Antibody variants against Na(+)-translocating NADH-quinone reductase subunit F

A helical leucine with lysines and arginines around it is the most distinctive residue of this site on Na(+)-translocating NADH-quinone reductase subunit F, from the Terrabacteria group. The binder is an antibody Fv. All structures and outcomes here are computed, and none has been confirmed by experiment.

Target sequence: MKELTLVTKLGESHEVIIEKNMTIVKLAKKNKIQWGHACERGICAQCRTKVLEGAEFLNEVTKEEKLRLKKAERQDHYRLGCQIQVQEEGPVRLWHVPY

Starting Fv: VH: EVQLVESGGGLVQPGGSLRLSCAASGFTVDFSRVNWVRQAPGKGLEWVGEIIGYNLLSTTHYAESVKGRFTISRDDSKNSLYLQMNSLKTEDTAVYYCARADFDDGSDEDDDTGFDPWGQGTTVTVSS VL: DIVMTQTPLSLSVTPGQPASISCKSSQSLQDSKGNNYLNWVLQKPGQSPQRLIYEASNRDSGVPDRFSGSGSGTDFTLKISRVEAEDVGVYYCMQTVDDYTFGQGTKLEIK

A model of the two together, with the target as the first chain:
């Protein structure tokens, strides 16, 4: 159950309990972890997140992410924390890397 | 057929304002990334700015040379984009193109491959 | 931020002869998977720009195979194996990693 690690932009690691159907921004807020965002709609990109481990356990990249993030960023494992959900149990490490 | 058609260019005095339009067909501007690029007479291409849009939300980014003076907007009901140019300078004299970054709502494959298509351009002249 | 430098800025070529254009970026255009985000754009006289090559080496639809792109990281080349009269115009390299920036352009003329 504690298989999700959230690393803040300052490098602080937090282990959280995975909750399915919850975006990373919402999960961070629930656990009082700073994960900056101005929206949860995929347009502002302040929630930009690098997937360090466990991409196979996450939802597929959304249309919002493909529109907002350039292909180079997506190939370098950047996503948007307001769009990421953990769909399968497994080790996941995410790092908040805003612009 | 995917097309972009610019309009609204003309002669304007320094300090004046002008609004350019970019009418899109063959794709929707609602889920798109569209750019303005300009070319001064006898010079190369210069990126001006972009608008990225999704369901009534949008975000814009601008080249430093126009930041604070130019504003990009869109009107989904007319499938169009606008470039509002204020505090115009003689250095803003150029042909202005709109160009779609290679993402459209008819395909979500890997298509981030530069600008296609480009419009035909509209000429802005800033002179006394 | 990313500066694109083209050489030469002007090129005069006898029909049927090869041409080569260089583009150098101030930062790597390569992602962690090895893709290179460098485009070549052609503007023929009196026309709007059009995409020619994307991701360093892929020809756009309808582009003749005498055009080829190569390179990686910060150094890229566009080659035309046999220049034809219709190839005249200005060639720009363009990066798509961080916003968009263009090289200065290389004007190709027939000698």
């Amino acid at each position: 159950m504690k298989e999700l690690t959230l690393v803040t932009k300052l490098g602080e690691s937090h282990e959280v309990i995975i909750e399915k159907n919850m975006t990373i921004v919402k999960l961070a807020k629930k656990n009082k972890i700073q994960w900056g965002h101005a929206c949860e709609r995929g347009i502002c990109a302040q929630c930009r997140t690098k997937v360090l481990e466990g991409a196979e356990f996450l939802n597929e990249v959304t249309k919002e992410e493909k529109l907002r993030l350039k292909k180079a960023e997506r190939q370098d494992h950047y996503r948007l924390g307001c769009q990421i959900q953990v769909q399968e149990e497994g080790p996941v490490r995410l790092w908040h890397v805003p612009y | 057929e995917v097309q972009l058609v610019e309009s609204g260019g003309g002669l304007v005095q320094p300090g004046g304002s002008l609004r350019l339009s970019c009418a899109a067909s063959g794709f929707t501007v609602d889920f798109s990334r569209v750019n303005w690029v300009r070319q001064a007479p006898g010079k190369g291409l210069e990126w001006v700015g972009e608008i990225i849009g999704y369901n009534l939300l949008s975000t814009t980014h601008y080249a430093e040379s126009v930041k604070g003076r130019f504003t990009i907007s869109r009107d989904d009901s007319k499938n169009s984009l606008y470039l509002q140019m204020n505090s115009l300078k003689t250095e803003d004299t150029a042909v202005y193109y709109c160009a779609r970054a290679d993402f459209d709502d008819g395909s979500d494959e890997d298509d981030d491959t530069g600008f296609d298509p480009w419009g035909q351009g509209t000429t802005v002249t800033v002179s006394s | 931020d990313i500066v694109m430098t083209q050489t030469p800025l002007s090129l005069s070529v006898t029909p049927g002869q090869p041409a080569s254009i260089s583009c150098k970026s101030s930062q790597s255009l390569q992602d962690s998977k090895g893709n290179n985000y460098l485009n070549w754009v052609l503007q023929k006289p009196g026309q709007s720009p059009q995409r020619l090559i994307y991701e360093a080496s892929n020809r756009d639809s309808g582009v003749p195979d005498r055009f080829s792109g190569s390179g990686s990281g910060t150094d890229f080349t566009l080659k035309i194996s046999r220049v034809e009269a219709e190839d005249v115009g200005v060639y720009y390299c363009m990066q798509t990693v961080d916003d968009y920036t263009f090289g200065q352009g290389t004007k190709l003329e027939i000698k």

Numbering is sequential along each chain, with no antibody scheme applied. Initially, heavy-chain Phe31, Arg33, Ile52 and Phe103 surround that leucine, target Leu67, while the light chain meets the target between Lys70 and Asp76.

The first candidate is heavy-chain L56D, at a CDR-H2 leucine with no consistent target contact. It is superior by the score and becomes the running best. The aspartate forms a salt bridge with target Arg41, so the gain probably comes from giving that loop arginine an oppositely charged partner.

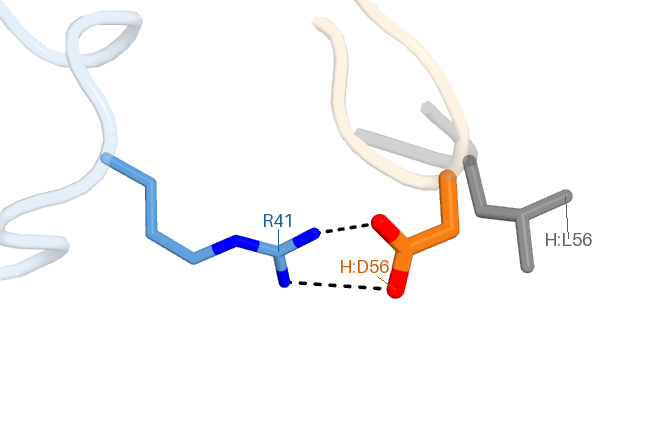
Heavy-chain L56D beside target Arg41, with the old side chain gray, the new one orange and the target blue. Here and below, any dashes link polar atoms that lie close in one sampled model; a bond that most other predictions lack is treated as absent in the text.

Light-chain D31K reverses the charge of a CDR-L1 aspartate resting against target Gln75. The score puts it far below the running best. No reliable binding arrangement emerges, so new contacts are unknown, though repulsion from this lysine-rich surface is a plausible cause.

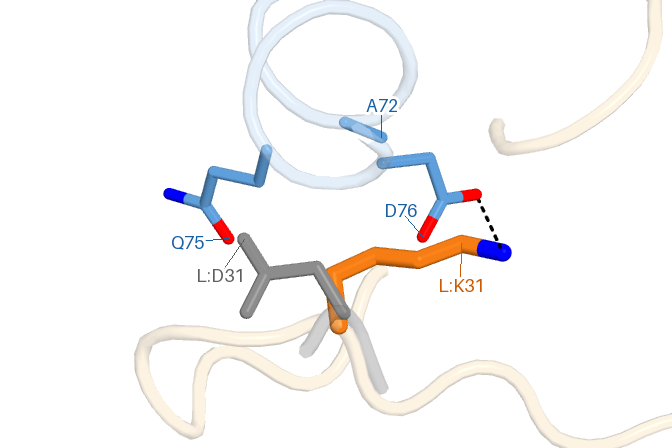
Light-chain D31K with target Ala72, Gln75 and Asp76.

Nearby, light-chain K33L replaces a lysine that lies against target Gln75 and hydrogen-bonds to it. This candidate is inferior. Leucine keeps the packing, but its side chain cannot donate a hydrogen bond, which likely explains the drop.

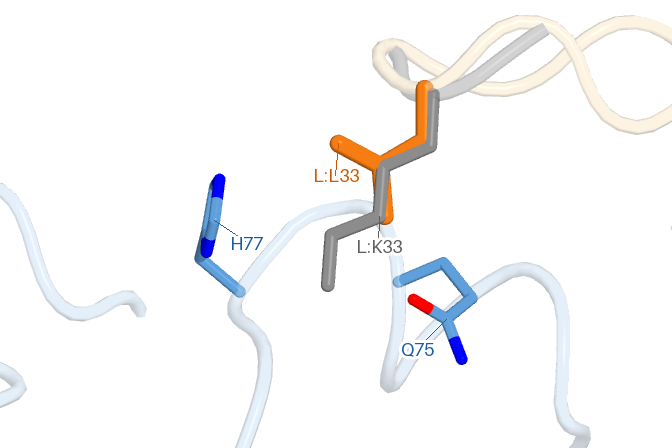
Light-chain K33L with target Gln75 and His77.

In CDR-L3, light-chain V97W enlarges a valine that only grazes target Lys70. The score is essentially unchanged, and valine stays. Tryptophan reaches target Ala72, but covering such a small side chain apparently adds little.

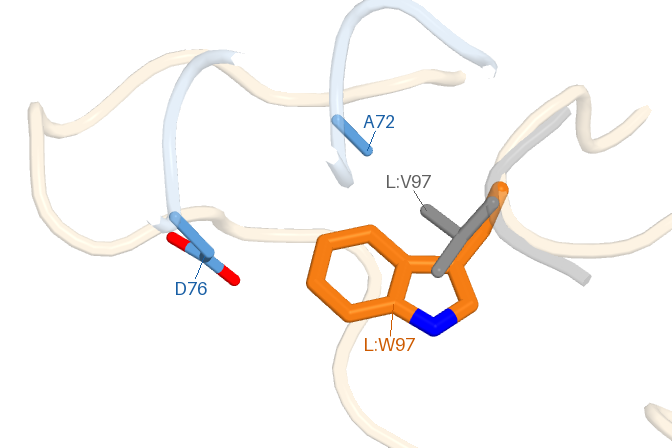
Light-chain V97W with target Ala72 and Asp76.

Heavy-chain Y54G + light-chain V97Y changes that valine along with a CDR-H2 tyrosine that packs against and hydrogen-bonds to target Glu64. The pair is about level with the running best and is not kept. Glycine only brushes target Ile43 and Leu67, the new tyrosine meets target Ala72, and heavy-chain Arg33 rearranges its hydrogen bonds to the target backbone. Either the old tyrosine contributes little or these changes offset its loss.

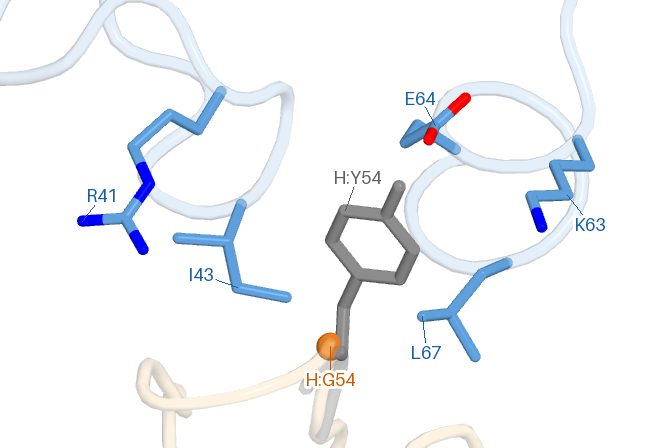
Heavy-chain Y54G with target Ile43, Glu64 and Leu67.

Heavy-chain F115L shrinks a CDR-H3 phenylalanine that has no lasting contact with the target. It proves superior by the score and joins L56D in the running best. Leucine makes no steady contact either, but heavy-chain Asp112 gains a salt bridge to target Lys70, and heavy-chain Asp104 and Arg33 settle against target Lys66 and Leu67, respectively. Some contacts with target Lys63 and Arg68 disappear. The benefit seems indirect, perhaps through how the loop sits.

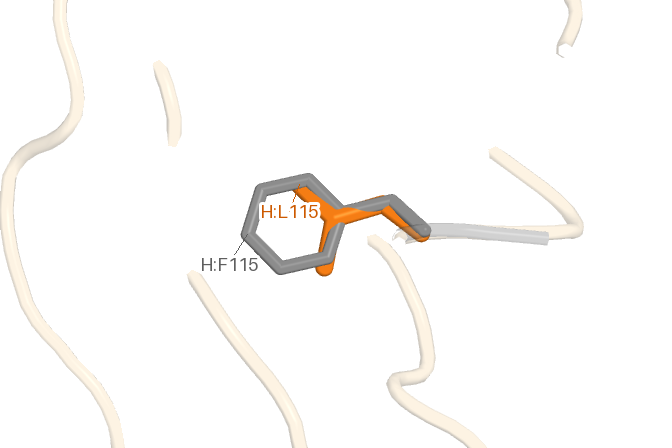
Heavy-chain F115L, with no target residue near enough to draw.

Heavy-chain F31Q + S32T alters CDR-H1, where the phenylalanine leans on target Leu67 and the serine scarcely reaches it. The result is far inferior. Glutamine hydrogen-bonds to target Lys63 and threonine remains marginal, while target Lys70 loses its bonds to heavy-chain Asp112 and light-chain Thr96. Lost hydrophobic cover on Leu67 is a reasonable suspect, but the two replacements cannot be separated.

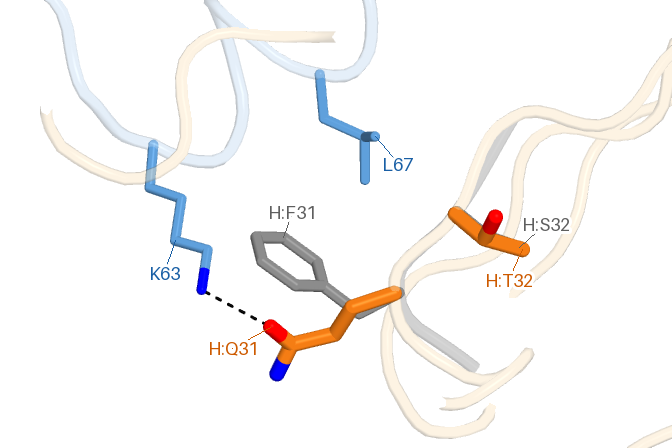
Heavy-chain F31Q + S32T with target Lys63 and Leu67.

Heavy-chain Y54Q replaces the tyrosine that now touches target Lys63, Glu64 and Leu67 and hydrogen-bonds to Glu64. By the score it is roughly a tie, so tyrosine remains. Glutamine still lies against Glu64 and Leu67 and bonds to the backbone of target Arg41, apparently an even trade.

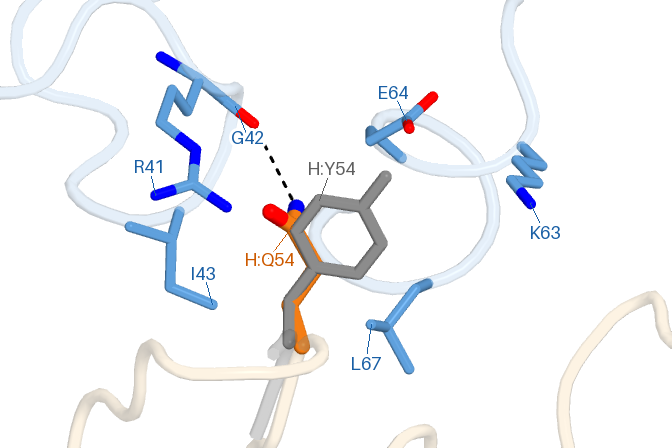
Heavy-chain Y54Q with target Arg41, Glu64 and Leu67.

Heavy-chain D56K + light-chain E55T replaces two acids that form salt bridges with target Arg41 and Lys71, respectively. It is inferior by a wide margin, and the Fv cannot be placed with confidence. Removing both acids while setting a lysine near an arginine probably spoils the charge match, though each replacement's share is unknown.

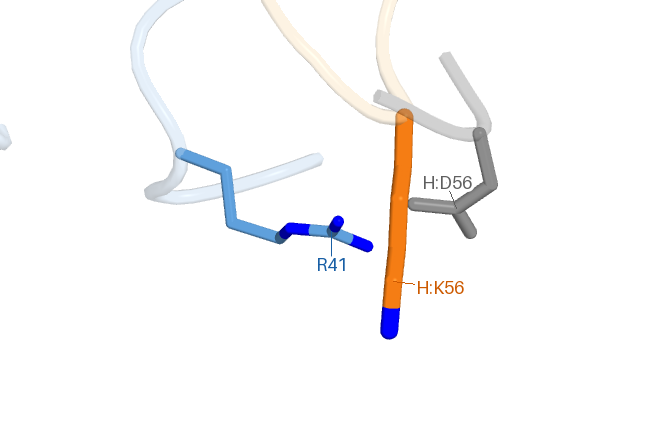
Heavy-chain D56K laid onto the earlier design's pose, beside target Arg41.

Light-chain Y37I exchanges a CDR-L1 tyrosine lying against target Lys71 and Ala72. This candidate scores far below the running best and yields no dependable complex. A shorter, branched side chain may be unable to replace the broad face that a ring offers to a lysine.

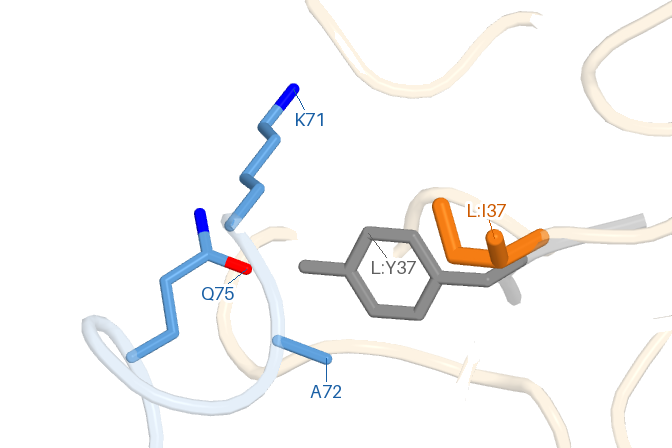
Light-chain Y37I with target Lys71, Ala72 and Gln75.

Heavy-chain S32L + I52L changes the serine that skims target Leu67 and an isoleucine packed against target Ile43 and Leu67. The score hardly moves, and neither is retained. The pose shifts, however: heavy-chain Leu52 meets target Tyr99, heavy-chain Leu32 has no regular partner, and heavy-chain Phe31 moves from Leu67 to target Ile43 and Arg68. Similar scores can evidently hide different interfaces.

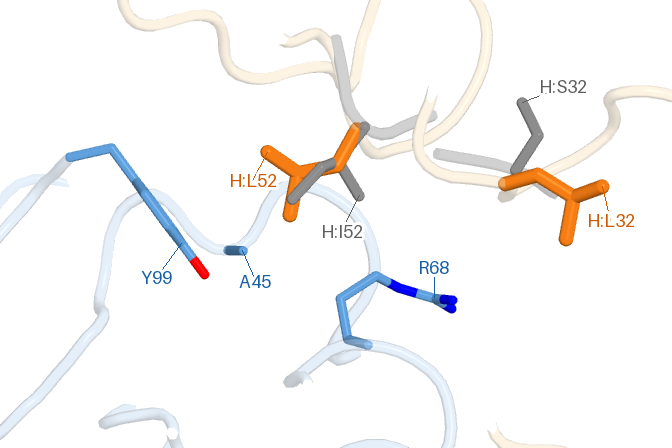
Heavy-chain S32L + I52L, with the old binder laid onto the new pose near target Ala45, Arg68 and Tyr99.

Heavy-chain L57D puts an acid where leucine rests on target Arg41 and Ile43. It comes out inferior by the score. The aspartate still touches Ile43 and forms a salt bridge with Arg41, but heavy-chain Asp56 loses its own. The design seems to sacrifice a hydrophobic side chain merely to relocate a bridge.

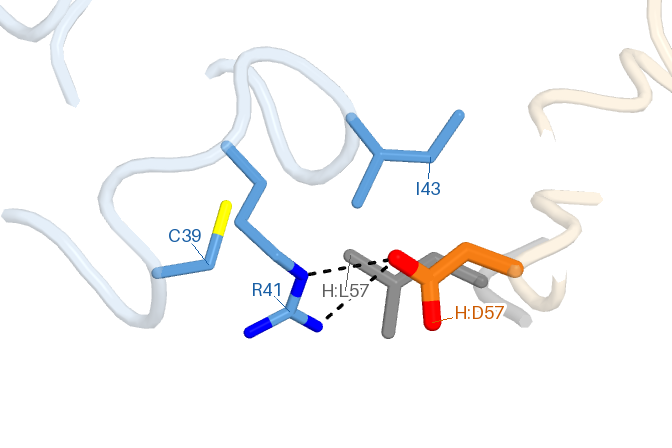
Heavy-chain L57D with target Cys39, Arg41 and Ile43.

Heavy-chain I52F introduces a ring where isoleucine contacts target Ile43 and Leu67. The candidate is far inferior, with no trustworthy placement on the target. Phenylalanine may be too bulky for that space.

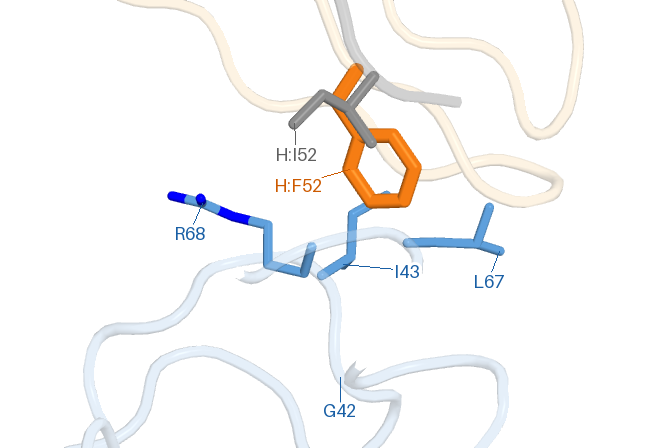
Heavy-chain I52F with target Gly42, Ile43, Leu67 and Arg68.

Heavy-chain Y54L + light-chain T96V replaces the tyrosine bonded to target Glu64 and a CDR-L3 threonine whose backbone hydrogen-bonds to target Lys70. Superior by the score, the pair enters the running best. Leucine packs against target Ile43, Glu64 and Leu67, while valine makes only faint contact with Lys70. Spanning the two hydrophobic target residues may help, although this candidate alone cannot assign credit.

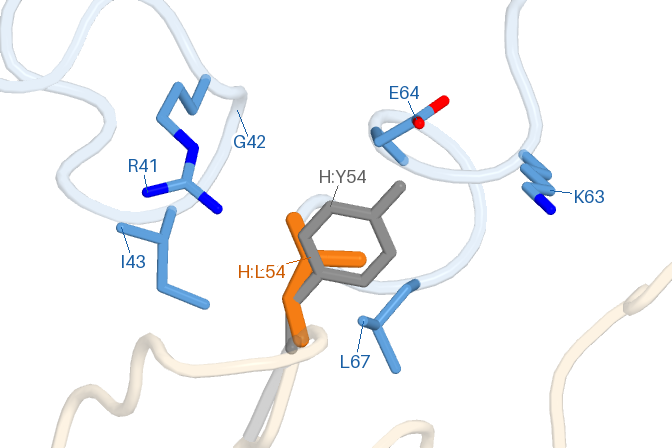
Heavy-chain Y54L with target Ile43, Glu64 and Leu67.

Heavy-chain G53K adds a long, charged side chain at a CDR-H2 glycine that just reaches target Leu67. It is greatly inferior. Lysine's own contact is equally slight. Its neighbours gain some packing, but heavy-chain CDR-H3 loses contacts with target Lys66 and Lys71 and the salt bridge to Lys70. Perhaps the loop needs glycine's flexibility, or the added positive charge is unwelcome.

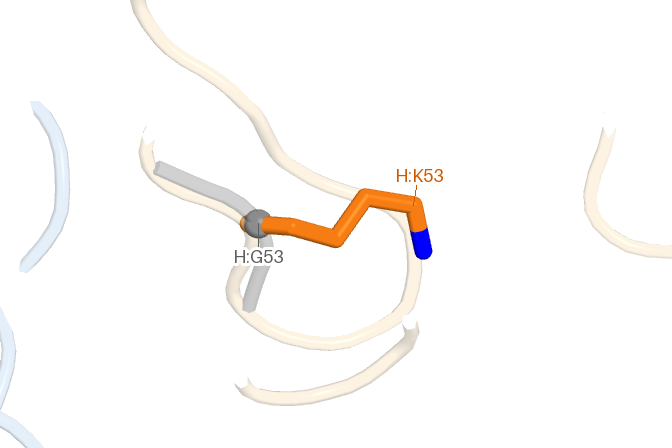
Heavy-chain G53K, with no target residue close enough to show.

Heavy-chain L54Y restores tyrosine where leucine touches target Ile43, Glu64 and Leu67, leaving light-chain Val96 in place. The score ranks it inferior. The Glu64 hydrogen bond returns, but the Ile43 contact goes, as does the bridge from heavy-chain Asp112 to target Lys70. This isolates leucine's advantage over tyrosine, which plausibly comes from packing against Ile43, something glycine and glutamine also fail to do firmly.

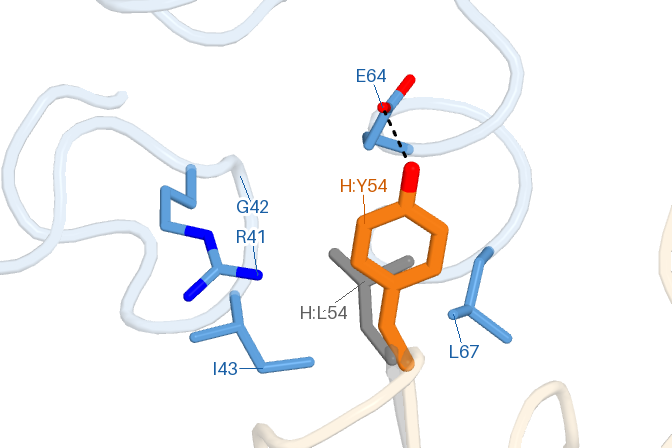
Heavy-chain L54Y with target Ile43, Glu64 and Leu67.

The overall best carries heavy-chain Y54L + L56D + F115L and light-chain T96V. It is far superior to the start by the score, and its interface is predicted with confidence.

Final Fv: VH: EVQLVESGGGLVQPGGSLRLSCAASGFTVDFSRVNWVRQAPGKGLEWVGEIIGLNDLSTTHYAESVKGRFTISRDDSKNSLYLQMNSLKTEDTAVYYCARADFDDGSDEDDDTGLDPWGQGTTVTVSS VL: DIVMTQTPLSLSVTPGQPASISCKSSQSLQDSKGNNYLNWVLQKPGQSPQRLIYEASNRDSGVPDRFSGSGSGTDFTLKISRVEAEDVGVYYCMQVVDDYTFGQGTKLEIK

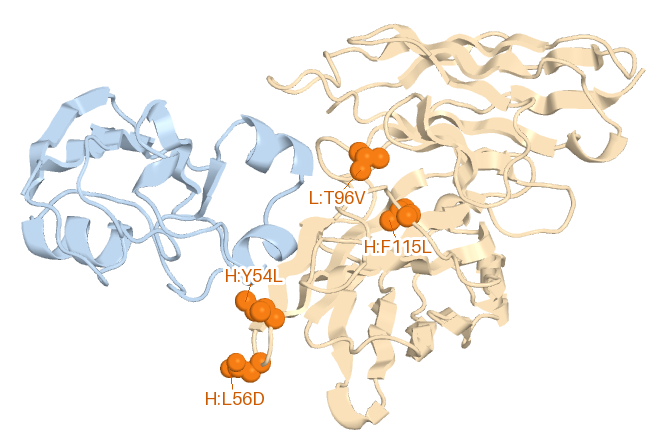
The final complex, with the target pale blue, the binder pale orange and side chains that differ from the start as orange spheres.

The predictions favor a hydrophobic centre bordered by acids. Heavy-chain Phe31, Ile52, Leu54, Leu57 and Phe103 cover target Ile43 and Leu67. Around them, heavy-chain Asp56, Asp104, Asp111 and Asp112 pair with target Arg41, Lys66, Arg74 and Lys70, respectively. Light-chain Glu55 and the ring of Tyr37 engage target Lys71, while polar light-chain residues 31 to 33 meet target Gln75 and Asp76. Behind the interface, leucine is preferred to phenylalanine at heavy-chain 115.

The same predictions argue against lysine at light-chain 31 or heavy-chain 53, phenylalanine at heavy-chain 52, a competing acid at heavy-chain 57, and aliphatic replacements at light-chain 33 or 37. Removing the acids that face target Arg41 and Lys71 together is also costly, and extra bulk at light-chain 97 offers no evident gain in predicted binding.